Nanobody design against a HEPN domain-containing protein

How can a binder grip a surface where acidic side chains lie beside hydrophobic ones? Carboxylates need polar partners to replace the water they lose, while nonpolar groups need a close fit. That is the problem posed by this mostly helical site on a HEPN domain-containing protein from Campylobacterota. All structures and binding effects described here are computed predictions, not measurements.

Target sequence: MKTGLTLLCTMRGTKGKFCMNKSEIKNSTDMFLYKAIVDLNSAKYLLEAFNEDKIDIDIEKIYFELQQSAEKLLKSILSKHAIIFPKSHDIEQLVDICRLNGIVLTDDIEMLIELSDYAVEGRYSIIHDDLNESEKYIEIIEKLLKHA

Starting nanobody: QVQLVESGGGLVQAGDSLRLSCAASGRTSSSNLMGWFRQALGKEREFVAVINLRRGYAYYTDSVKGRFTISRDNAKNTVYLQMNSLKPEDTAVYYCARPKDGIVINARRLEGYAYWGQGTQVTVSS

Numbering runs sequentially along each chain, without an antibody scheme. The nanobody's binding loops are CDR1, CDR2 and CDR3. Mutated residues are always the binder's, and the residues they touch are the target's. Each step modifies the incumbent, the best design so far, and is compared with it.

Step 1. Binder Asn52 in CDR2 hydrogen-bonds to and packs against target Glu92 and Asp96, while Ile105 in CDR3 grazes Arg99 and residues 102 to 104. What happens with glutamine in place of Asn52 and threonine in place of Ile105? Prediction: The pair is predicted to diminish binding greatly, and the incumbent stays. No reliable pose emerges. Glutamine keeps the amide, but its extra carbon may carry that group past the acids.

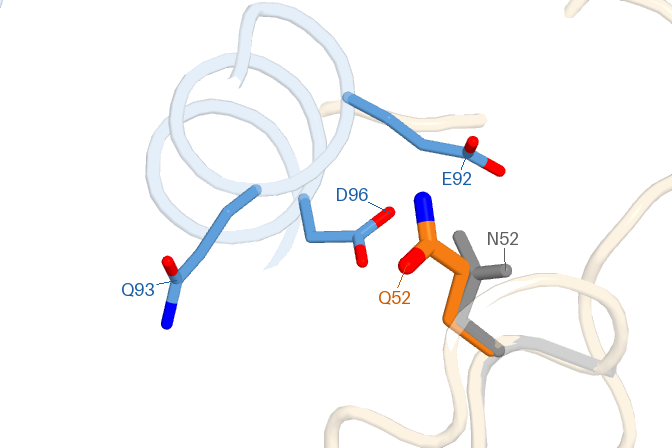
Glutamine in place of Asn52, overlaid on the incumbent's pose near target Glu92 and Asp96, with the old side chain gray, the new one orange and the target's residues blue. Here and below, any dashes link polar atoms that lie close in one sampled model; the description keeps to bonds found in a majority of the models.

Step 2. In CDR3, Ile103 rests against target Asp107, and Arg108 packs against Leu100 and hydrogen-bonds to its backbone. What follows from valine in place of Ile103 and glutamate in place of Arg108? Prediction: These mutations are expected to reduce affinity and are dropped. The variant's placement is uncertain, but glutamate cannot donate arginine's hydrogen bond and brings negative charge toward an acidic site.

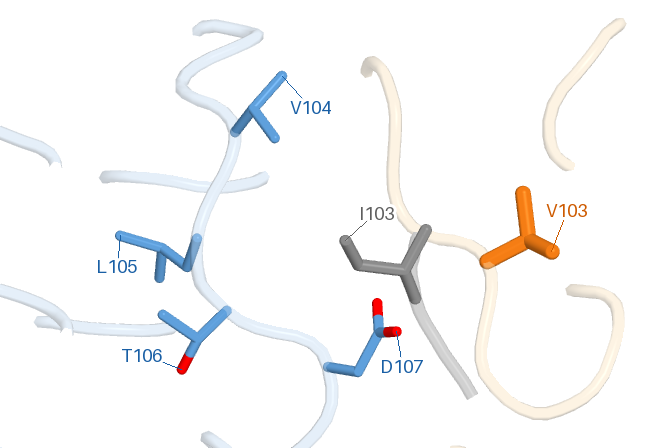
Valine in place of Ile103, near target Leu105 and Asp107.

Step 3. Tyr59 in CDR2 hydrogen-bonds to target Asp96 and packs against both it and Leu100; binder Val104 only brushes Arg99. How does the design fare with histidine in place of Tyr59 and methionine in place of Val104? Prediction: It is discarded, with a steep fall in expected affinity and no dependable pose. Histidine may be too short to serve the acid and the leucine at once.

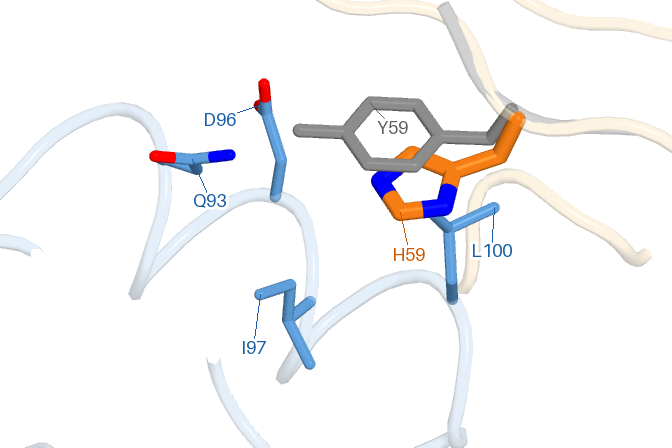
Histidine in place of Tyr59, overlaid on the incumbent's pose near target Asp96 and Leu100.

Step 4. Asn106 in CDR3 lies against target Gly102, and Arg108 engages Leu100. What comes of isoleucine in place of Asn106 and glutamine in place of Arg108? Prediction: The combination is predicted to diminish binding sharply, so the incumbent stands. The complex is unresolved. Branched isoleucine may fit poorly against the target's loop, and glutamine, like glutamate earlier, lacks arginine's reach and positive charge.

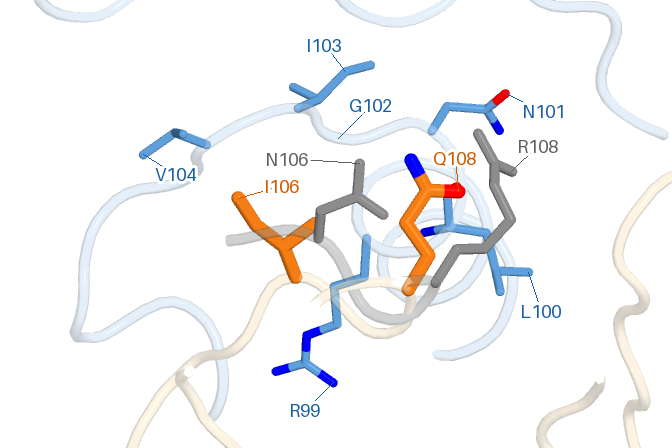
Isoleucine in place of Asn106 and glutamine in place of Arg108, near target Leu100 and Gly102.

Step 5. Tyr57 in CDR2 hydrogen-bonds to target Asp90 and packs against it and Gln93; Ala107 in CDR3 forms a backbone-to-backbone hydrogen bond with Arg99. What is the effect of leucine in place of Tyr57 and valine in place of Ala107? Prediction: Expected affinity drops heavily, and neither is kept. No trustworthy structure results. Leucine has no hydroxyl for Asp90, and valine could crowd the closely paired backbones.

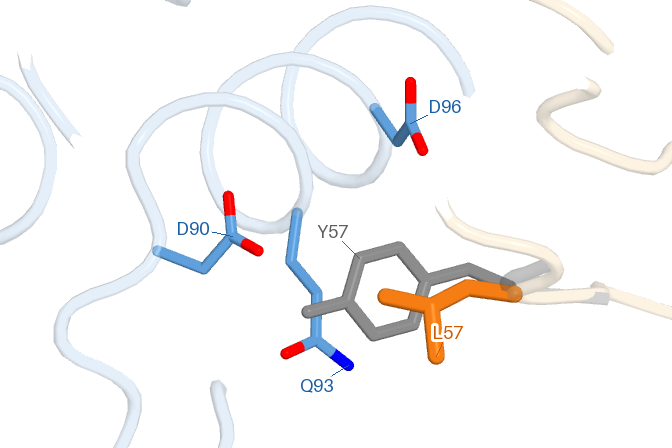
Leucine in place of Tyr57, overlaid on the incumbent's pose near target Asp90 and Gln93.

Step 6. In CDR2, Arg54 forms a salt bridge with target Glu92, and Arg55 with Asp90, Glu92 and Asp117. What happens with histidine in place of Arg54 and asparagine in place of Arg55? Prediction: The variant is expected to reduce affinity greatly and is set aside. Its position on the target is unclear, but short, largely neutral side chains probably leave the acids without charged partners.

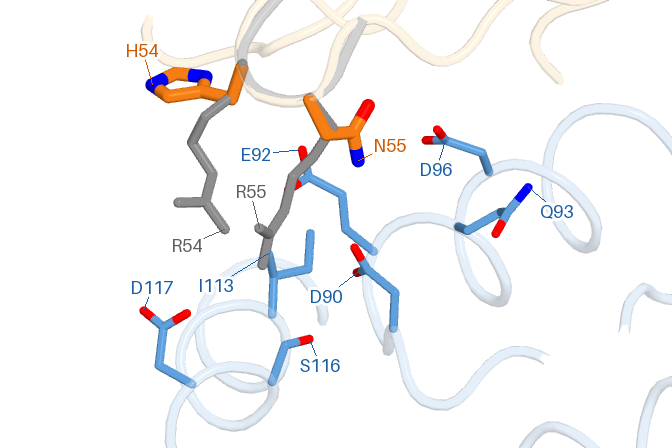
Histidine in place of Arg54 and asparagine in place of Arg55, overlaid on the incumbent's pose near target Asp90, Glu92 and Asp117.

Step 7. Tyr57 engages target Asp90 and Gln93, while Ile105 makes only glancing contacts. What follows from threonine in place of Tyr57 and histidine in place of Ile105? Prediction: A large loss of binding is predicted, leaving the incumbent unchanged. No convincing pose appears. Threonine offers a hydroxyl, though probably too near the backbone to reach Asp90.

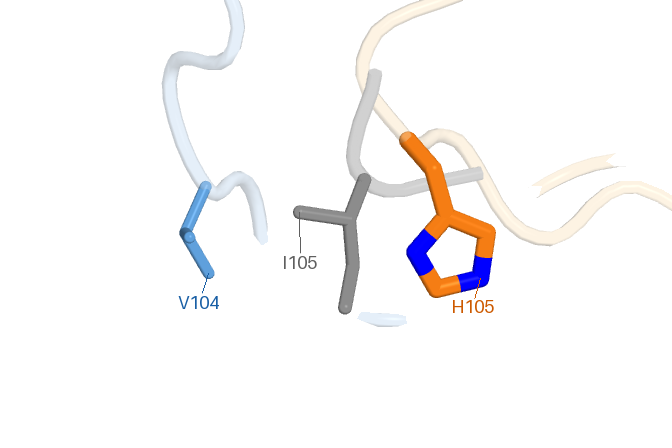
Histidine in place of Ile105, overlaid on the incumbent's pose near target Val104.

Step 8. Binder Ile103 packs against target Asp107, and Ile105 skims Arg99 and the loop beyond it. How does the design fare with tryptophan in place of Ile103 and aspartate in place of Ile105? Prediction: The pair is predicted to boost binding, and both mutations enter the new incumbent. Trp103 packs against target Arg99, Leu105 and Ile109, while Asp105 remains at the margin. The broad indole ring may cover more nonpolar surface, although neither mutation is tested alone.

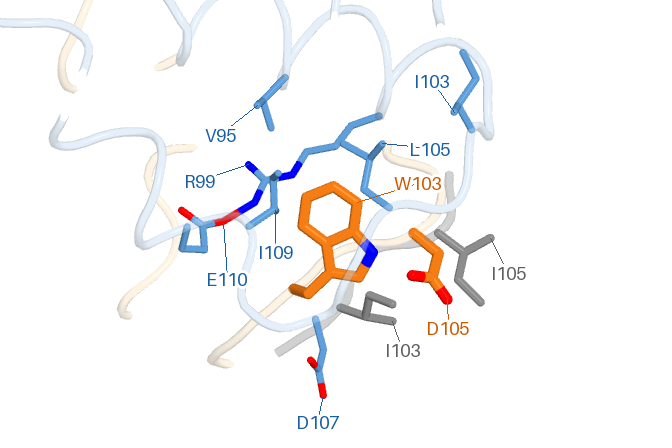
Tryptophan in place of Ile103 and aspartate in place of Ile105, near target Arg99, Leu105 and Ile109.

Step 9. Arg55 now forms salt bridges with target Asp90 and Glu92, and Tyr59 still spans Asp96 and Leu100. What comes of lysine in place of Arg55 and arginine in place of Tyr59? Prediction: Despite the added positive charge, this is expected to reduce affinity severely and is rejected. The binding geometry is uncertain. Lysine lacks arginine's wide hydrogen-bonding head, and position 59 loses its ring, so shape may matter alongside charge.

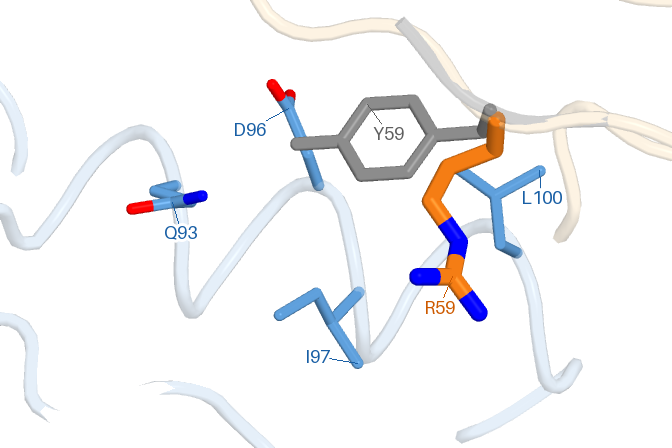
Arginine in place of Tyr59, overlaid on the incumbent's pose near target Asp96 and Leu100.

Step 10. Arg54 pairs with target Glu92, and Arg55 with both Glu92 and Asp90. What is the effect of lysine in place of Arg54 and leucine in place of Arg55? Prediction: The incumbent stays, since these mutations are predicted to diminish binding greatly. They yield no reliable complex. Leucine cannot pair with a carboxylate, and the lysine next door probably cannot compensate.

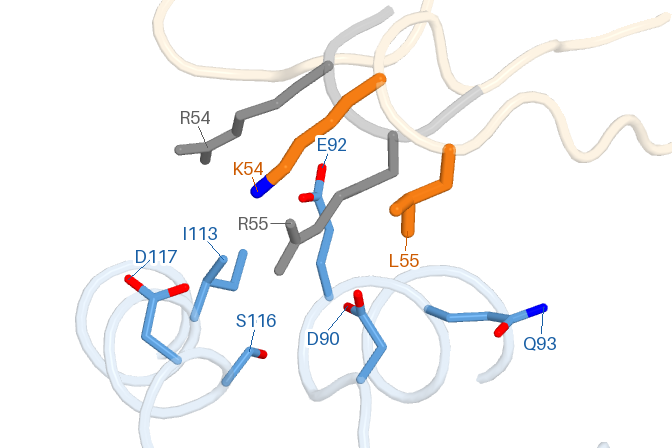
Lysine in place of Arg54 and leucine in place of Arg55, near target Asp90 and Glu92.

Step 11. Arg54, Tyr57 and Tyr59 meet target Glu92, Asp90 and Asp96, respectively. What happens with asparagine in place of Arg54, arginine in place of Tyr57 and leucine in place of Tyr59? Prediction: Affinity is expected to fall steeply, and none is retained. No pose can be trusted. Moving the charge along CDR2 while removing both rings plausibly spoils the match to the acids' spacing.

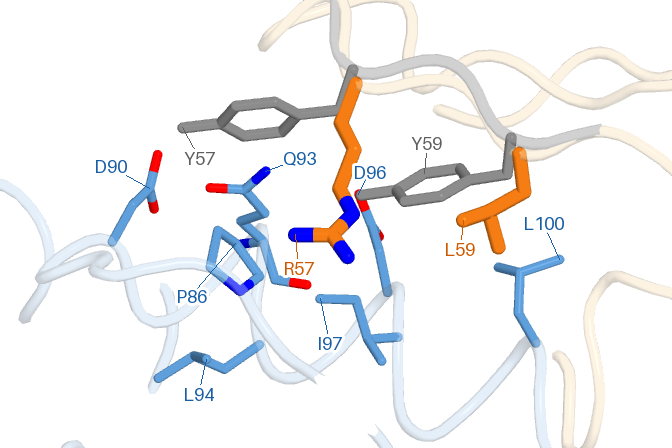
Arginine in place of Tyr57 and leucine in place of Tyr59, overlaid on the incumbent's pose near target Asp90, Asp96 and Leu100.

Step 12. In CDR3, Pro99 has no lasting contact with the target, and Asp105 grazes target Arg99, Gly102 and Ile103. What follows from leucine in place of Pro99 and valine in place of Asp105? Prediction: Together they are expected to enhance affinity greatly, and the variant becomes the incumbent. Leu99 brushes target Arg99, Val105 adds a light touch on target Val104, and Trp103 stops packing against Arg99. These contacts do not explain so large a gain; replacing proline might let the loop settle differently.

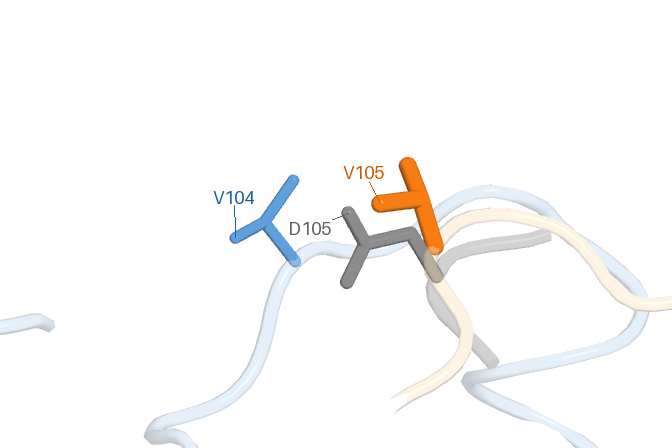
Valine in place of Asp105, near target Val104.

Step 13. Asn52 bonds to target Glu92 and Asp96, and Arg108 to Leu100's backbone. Arg55 pairs with Asp90 and packs against Glu92, but lies near the like-charged target Arg123. How does the design fare with glutamine in place of Asn52, valine in place of Arg55 and histidine in place of Arg108? Prediction: The trio is predicted to diminish binding drastically and is dropped. Its pose is undetermined. Any relief of repulsion from Arg123 is probably outweighed by the lost salt bridge and disturbed hydrogen bonds.

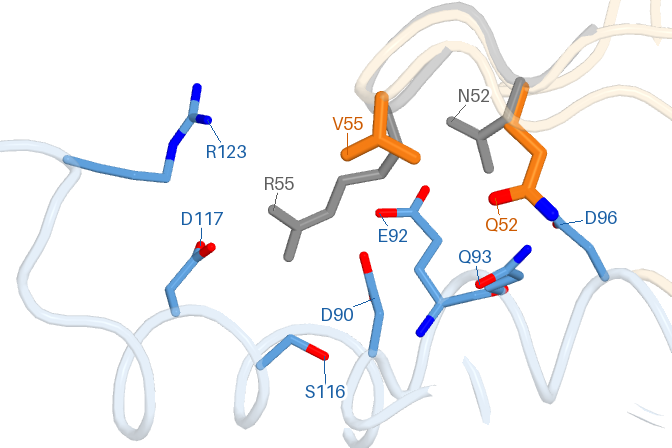
Glutamine in place of Asn52 and valine in place of Arg55, overlaid on the incumbent's pose near target Asp90, Glu92, Asp96 and Arg123.

Step 14. Asn52 sits against target Glu92 and Asp96, and Asn106 against Gly102. What comes of histidine in place of Asn52 and aspartate in place of Asn106? Prediction: Much weaker binding is expected, so the incumbent holds. No credible arrangement emerges. Histidine, like glutamine, may be too large at 52, while aspartate could put an unpaired charge against the target's loop.

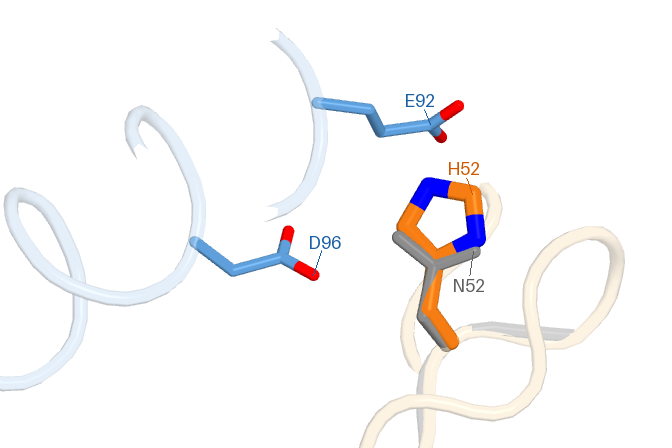
Histidine in place of Asn52, overlaid on the incumbent's pose near target Glu92 and Asp96.

Step 15. In CDR1, Ser30 makes no stable contact and Asn32 hydrogen-bonds to target Glu92; Trp103 now merely brushes target Leu105. What is the effect of asparagine in place of Ser30, proline in place of Asn32 and isoleucine in place of Trp103? Prediction: This set is predicted to boost binding, and all three carry forward. Asn30 has no steady partner, and Pro32 trades the hydrogen bond for light contact with Glu92, Asp96, Arg99 and Glu110. Ile103 again packs against Asp107, and Arg54 gains a salt bridge to Glu110. That bridge and the restored packing may contribute, but no single mutation can be credited.

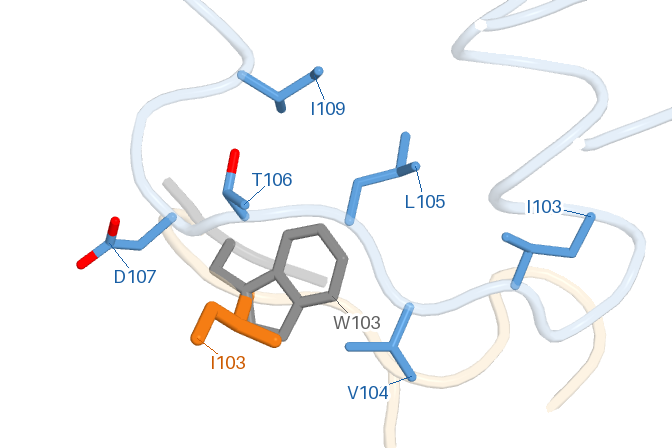
Isoleucine in place of Trp103, near target Leu105 and Asp107.

The design from step 15 is the best overall, with a confidently modelled interface and far stronger predicted binding than the start. Its net changes are Asn30, Pro32, Leu99 and Val105.

Final nanobody: QVQLVESGGGLVQAGDSLRLSCAASGRTSNSPLMGWFRQALGKEREFVAVINLRRGYAYYTDSVKGRFTISRDNAKNTVYLQMNSLKPEDTAVYYCARLKDGIVVNARRLEGYAYWGQGTQVTVSS

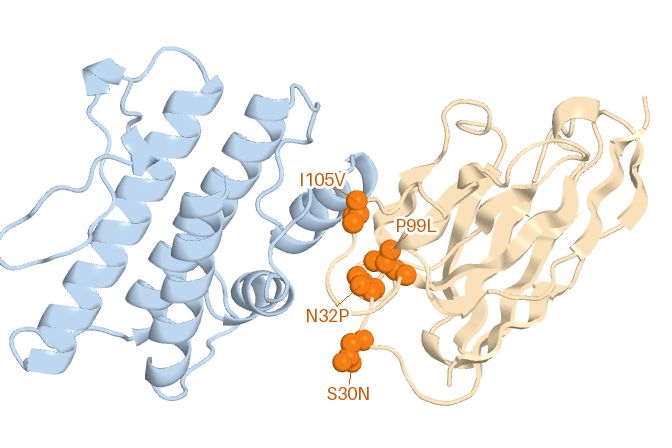
The final complex, with the target pale blue, the binder pale orange and side chains that differ from the start as orange spheres.

What does this target want? Because mutations always come in groups, preferences at single positions remain inferences. The predictions favor a CDR2 matched to the target's acids: a compact amide at 52 for Glu92 and Asp96, arginine at 54 for Glu92 and Glu110, and arginine at 55 for Asp90. Tyrosines at 57 and 59 combine hydrogen bonds to Asp90 and Asp96 with packing against Gln93 and Leu100.

Target Leu100 is also covered by the binder's framework Phe47, Ala107 and Arg108. In CDR3, the predictions favor a small residue at 107, where the backbone bonds to target Arg99, and arginine's long donor side chain at 108. Binder Asn106, Val105 and a hydrophobic residue at 103 pack against target Gly102, Val104 and Asp107, respectively.

The predicted gains come from CDR1 and from binder positions 99, 103 and 105. The predictions argue against enlarging Asn52, removing the tyrosine rings or replacing the interface arginines, even with lysine at 54 or 55.